Designing a nanobody against an Arm DNA-binding domain

The target is an Arm DNA-binding domain-containing protein from Pseudomonadota, possibly just one domain of it: MLNDAKLRGAKPRDKAYKLTDSHRLYLEVKPSGGKLWRWNYSYDGKQKSMNFGIYPMVSLLDARTKRDEAYAVLC

The starting binder is a 124-residue nanobody: QVQLVESGGGLVQPGGSLRLSCAASGFTLSDYNVGWFRQDPGKEREFVAALLLIADLPAYADSVKGRFTISRDNAKNTLYLQMNNPKPEDTAVYYCARGYPGSVGVKPERFEYWGQGTQVTVSS

Here is the predicted structure of the unmutated complex.
Amino acid sequence: MLNDAKLRGAKPRDKAYKLTDSHRLYLEVKPSGGKLWRWNYSYDGKQKSMNFGIYPMVSLLDARTKRDEAYAVLC
Amino acid sequence: QVQLVESGGGLVQPGGSLRLSCAASGFTLSDYNVGWFRQDPGKEREFVAALLLIADLPAYADSVKGRFTISRDNAKNTLYLQMNNPKPEDTAVYYCARGYPGSVGVKPERFEYWGQGTQVTVSS
Repeated sequence: MLNDAKLRGAKPRDKAYKLTDSHRLYLEVKPSGGKLWRWNYSYDGKQKSMNFGIYPMVSLLDARTKRDEAYAVLC
Repeated sequence: QVQLVESGGGLVQPGGSLRLSCAASGFTLSDYNVGWFRQDPGKEREFVAALLLIADLPAYADSVKGRFTISRDNAKNTLYLQMNNPKPEDTAVYYCARGYPGSVGVKPERFEYWGQGTQVTVSS
């Protein structure tokens, strides 16, 4: 589970890396220092992902809300 | 700059058909949630149909399922709403809209840019 301290404290590295929350939501930390929310899902037997926007403009609560709305659309 | 321009509205008989067009400029339609909303005077805008980025999935309001079809032409960057078997209850101003980057769902609050609207009137 993520929290704001982990999100704010995440430092860029030479390669992009992930900070995983629950239910397939994660924050991608880019080498540039950008922090992008992504959500992995399956549809029609295929693995897919979505962008939910950039932290901190999209908060942890906002990202979790988007995940829940996206799941509802698929059902 | 982002623009959405609706056309094709007008008067239609119940049981007829009408096709609305939304010409988009300043962005590529396939990169965003895009859709159609409608509004009666004195009421809030309501969702009609959308093409959602999630799974490239069309979504429809229950009131229009089976009668309306949303589609797009990527070469023309144009969104369509085919209105078959319209009813008097479908009379409204129809708006084309583009979602905020990274938004999901079909609530009007999830949409950032809006056209000026086109009137559809279903007689009787």

The target site spans strand residues W39, Y41, Y43, K48 and M50 to G53, and helix residues K66, E69, A70, V73 and L74. Numbering is sequential along each chain, with no antibody scheme. All structures and binding effects here are computed, not measured. Every change is to the binder, and each variant is built on and compared with the current lead, initially the starting nanobody.

Problem. The starting nanobody cannot be placed reliably on the target, so its contacts are unknown. What do I54V and A55Y do together in CDR2?

Solution. The variant comes out behind in the prediction and is dropped. Its placement is also uncertain, and neither the shorter valine nor the bulky tyrosine can be singled out.

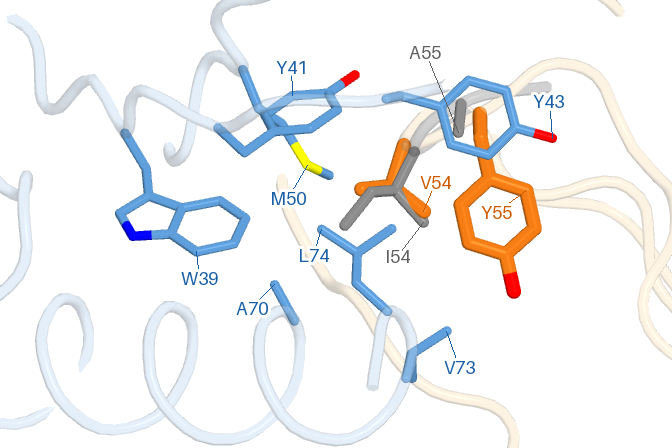
I54V and A55Y with target Y41, Y43, M50 and L74, showing old side chains in gray, new ones in orange and target residues in blue. Only one of the repeated predictions is pictured each time, with dashes for its possible hydrogen bonds; some don't hold up in repeat predictions, and the text doesn't count them.

Problem. G105 in CDR3 has no known contacts. How does G105F fare?

Solution. Predicted binding is essentially unchanged, and the current lead stays. Adding the ring brings no dependable binding mode.

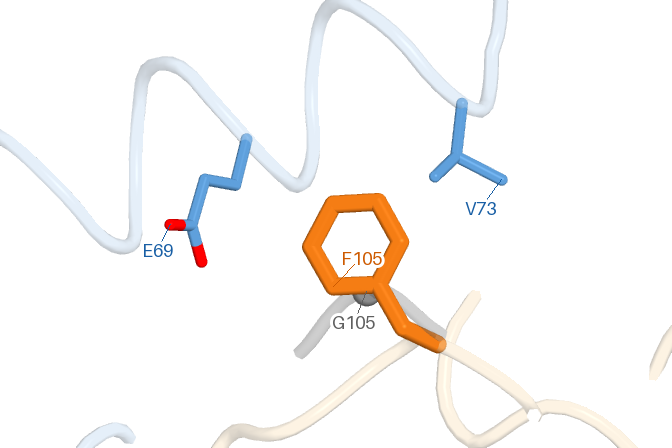
G105F with target E69 and V73.

Problem. With CDR2's contacts still unknown, what follows from I54A and L57I?

Solution. The pair is predicted to diminish binding and is discarded. One change removes hydrophobic bulk and the other moves a branch, but the uncertain structure explains nothing.

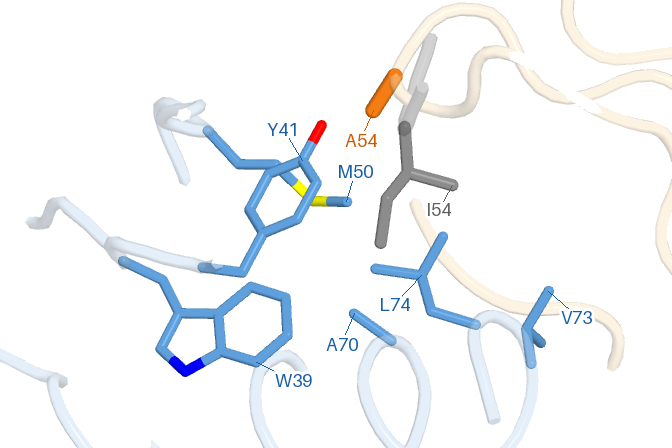
I54A with target Y41, M50, A70 and L74.

Problem. A55E puts a negative charge in CDR2, where alanine has no established partner. What happens?

Solution. This variant is predicted to bind more weakly, so alanine stays. Placement remains unclear, though glutamate may simply be too large here.

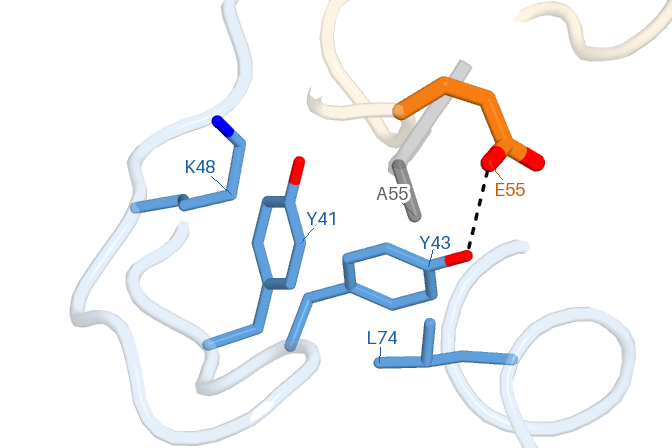
A55E with target Y41, Y43, K48 and L74.

Problem. R110S replaces a long, charged CDR3 residue, whose contacts are unknown, with a small polar one. How does it compare?

Solution. It comes out ahead in the prediction and becomes the current lead. The nanobody now has a defined position on the target, although S110 makes no consistent contact. Arginine may have hindered that arrangement.

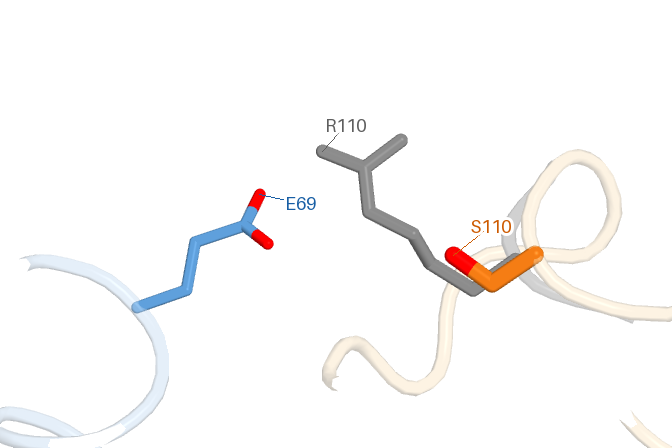
R110S with target E69.

Problem. In CDR3, S103 grazes target K66, while V104 rests against target F52, E69 and A70. What do S103L and V104P do?

Solution. They are predicted to diminish binding sharply and are dropped. The binding mode becomes uncertain. Proline may distort the loop where it meets the helix, but leucine could also be responsible.

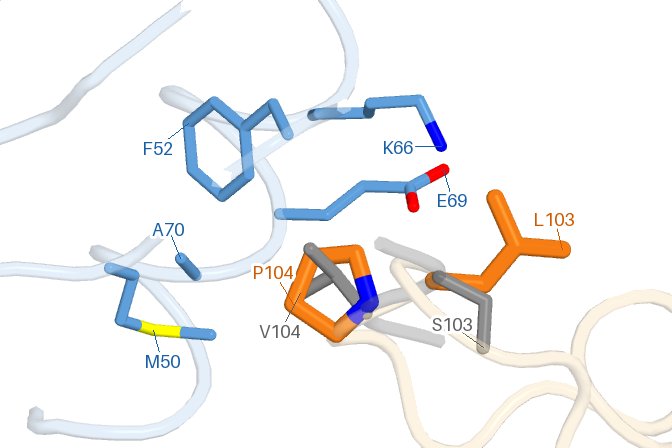
S103L and V104P with target M50, F52, K66, E69 and A70.

Problem. I54 nestles among target Y41, M50, A70 and L74. What is the effect of I54L?

Solution. The variant falls far behind in the prediction and no longer settles convincingly on the target, so I54 stays. The two side chains are isomers, which suggests that this hollow between strands and helix selects for shape as well as hydrophobicity.

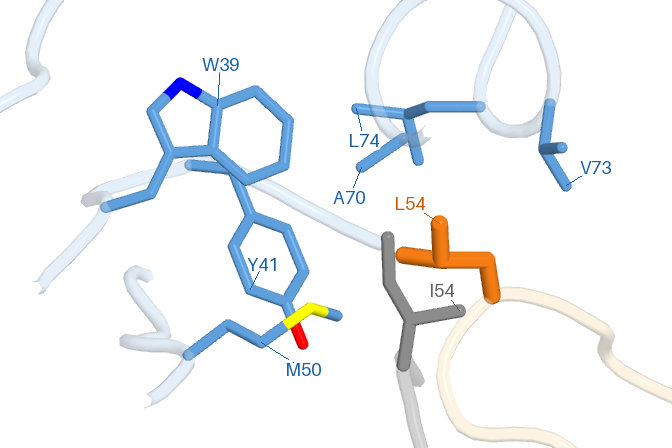
I54L with target Y41, M50, A70 and L74.

Problem. G102 in CDR3 hydrogen-bonds to target K66 through its backbone. How does G102F compare?

Solution. It is predicted to boost binding and is carried forward. The hydrogen bond survives, and the ring lies against target N51, F52 and G53. Target G53 has no side chain, probably leaving room for a flat ring to cover the strand.

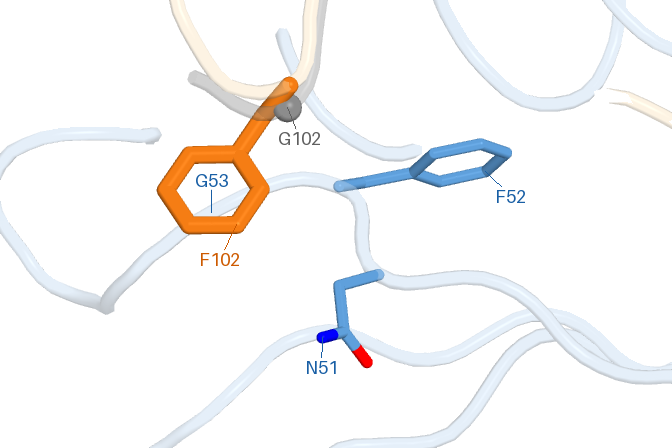
G102F with target N51, F52 and G53.

Problem. L52 brushes target V73, L57 leans on target Y43, and I54 and F102 sit as just described. What comes of L52W, I54V, L57I and F102H?

Solution. Binding is predicted to be much weaker, and the current lead stands. No reliable placement remains. Valine may underfill the hollow and histidine is more polar than phenylalanine, but the four effects cannot be separated.

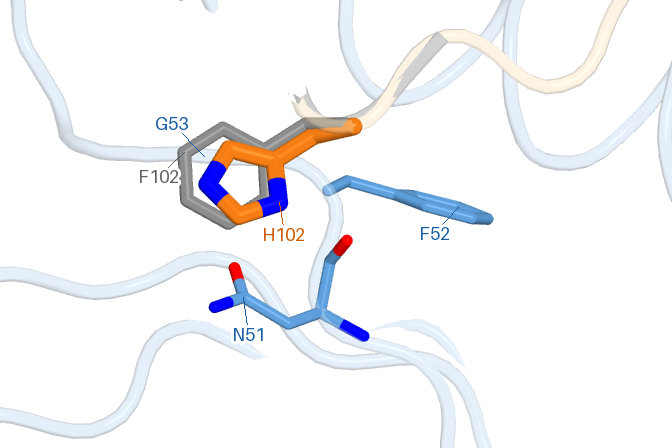
F102H with target N51, F52 and G53.

Problem. L53 and P58 in CDR2, and Y100 and S110 in CDR3, have no lasting contact with the target. What about L53V, P58R, Y100R and S110Y?

Solution. The variant is predicted to bind more tightly, and all four changes are kept. Y110 lies against target E69 and hydrogen-bonds to it, the other three still make no consistent contact, and V104 loses a contact with target K66. Tyrosine plausibly helps by reaching farther than serine, but it is not tested alone.

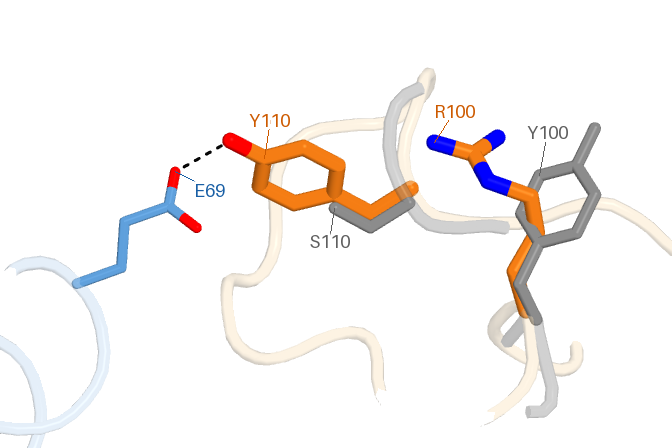
S110Y and Y100R with target E69.

Problem. L52 skims target V73 and L57 rests on target Y43. How do L52M and L57P fare?

Solution. The pair comes out far behind in the prediction and is dropped. The binding mode is again uncertain. Proline may bend CDR2 or give up leucine's contact, though methionine's share is unknown.

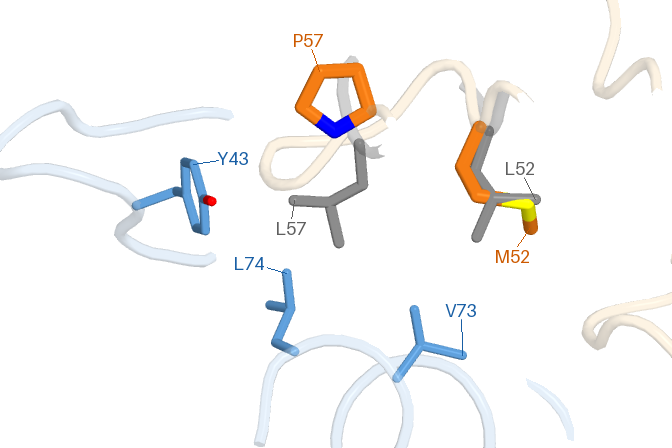
L52M and L57P, laid onto the earlier design's pose, with target Y43, V73 and L74.

Problem. Neither G99 nor P108 in CDR3 consistently touches the target. What do G99A and P108R do?

Solution. Together they are predicted to boost binding, giving a new current lead. Neither new residue engages the target, yet V53 now meets target M50 and V104 regains target K66. The effect is probably indirect, perhaps through loop shape.

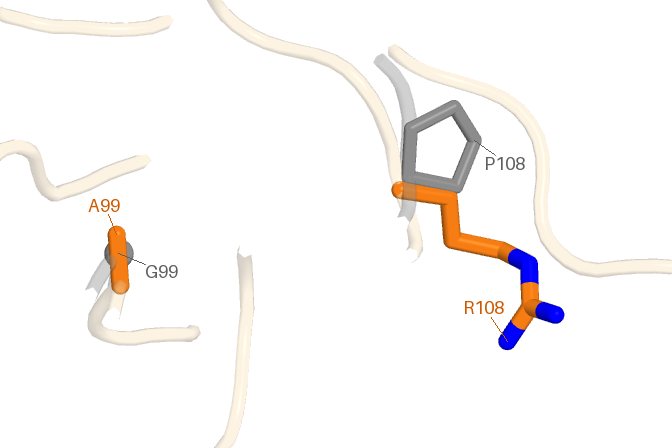
G99A and P108R, with no target residue close enough to be drawn.

Problem. V53 sits against target M50, S103 grazes target M50 and K66, K107 grazes target E69, and Y110 hydrogen-bonds to that glutamate. What results from V53T, S103F, K107F and Y110N?

Solution. The variant is predicted to bind far more weakly and is set aside. T53, F107 and N110 hold no contacts, F103 only brushes target K66, and V104 loses that lysine. Threonine may be too polar for methionine and asparagine too short to reach glutamate, but neither is isolated.

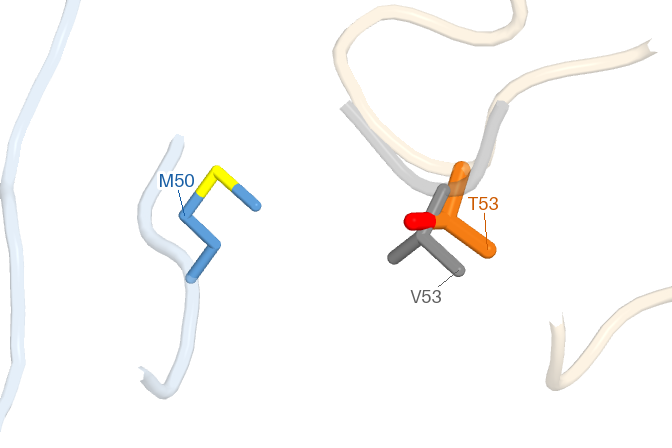
V53T with target M50.

Problem. A55 hydrogen-bonds to target Y41 through its backbone and touches target Y43. What does A55G do?

Solution. It is predicted to diminish binding, so alanine remains. The hydrogen bond persists but the Y43 contact goes, suggesting that even one methyl group provides useful packing.

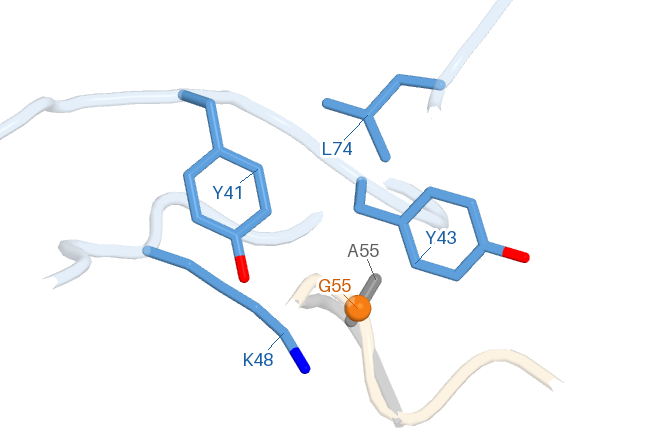
A55G with target Y41, Y43, K48 and L74.

Problem. From the same alanine, in contact with target Y41 and Y43, how does A55I fare?

Solution. It lands far behind in the prediction and is dropped. Isoleucine touches target Y41, Y43 and L74, and L52 gains packing with target V73, but the backbone hydrogen bond and V53's contact with target M50 disappear. The extra bulk probably displaces the loop.

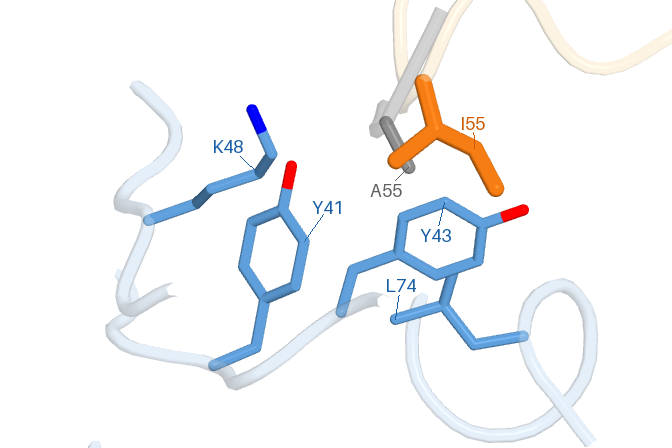
A55I with target Y41, Y43, K48 and L74.

Problem. L57 lies against the ring of target Y43. What happens with L57N?

Solution. The variant is predicted to bind more weakly, and leucine stays. N57 leaves Y43 for target V73, against which L52 and I54 now also pack. These contacts apparently do not make up for losing leucine's hydrophobic fit against the ring.

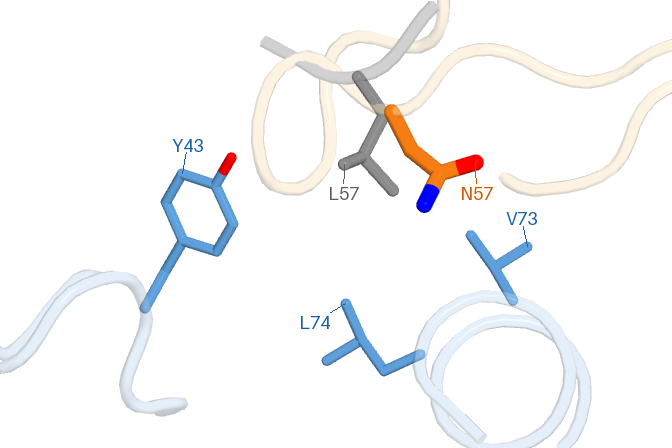
L57N with target Y43, V73 and L74.

The best design carries L53V, P58R, G99A, Y100R, G102F, P108R and S110Y, the last following R110S. It comes out far ahead of the start in the prediction, with moderate confidence in the modelled interface.

Its sequence is: QVQLVESGGGLVQPGGSLRLSCAASGFTLSDYNVGWFRQDPGKEREFVAALLVIADLRAYADSVKGRFTISRDNAKNTLYLQMNNPKPEDTAVYYCARARPFSVGVKREYFEYWGQGTQVTVSS

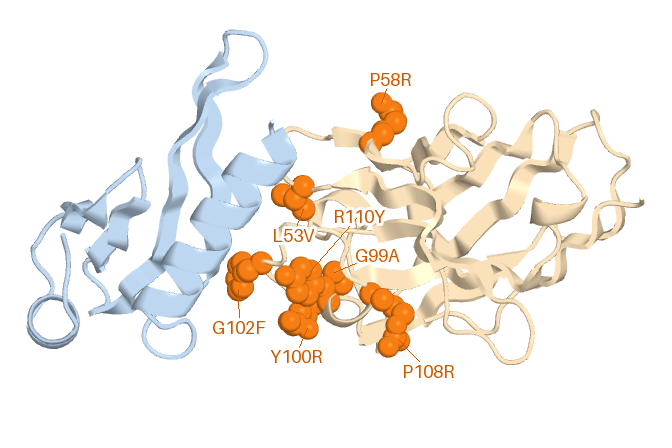
The final complex, with the target pale blue, the binder pale orange and side chains that differ from the start as orange spheres.

The predictions favor a closely fitted, hydrophobic CDR2: isoleucine at binder position 54 among target Y41, M50, A70 and L74, alanine at 55 with its backbone bonded to target Y41, and leucine at 57 against target Y43. Valine at 53 adds a contact with target M50.

In CDR3 they favor phenylalanine at 102, covering target N51 to G53 while its backbone bonds to target K66. Valine at 104, against target F52, K66, E69 and A70, and tyrosine at 110, bonded to target E69, complete the interface, though their support, like that for V53, comes only from combined changes.

The predictions argue against leucine at 54, either removing or enlarging the side chain at 55, asparagine at 57 and arginine at 110. Proline at 57 or 104 is also suspect, though neither is tested alone.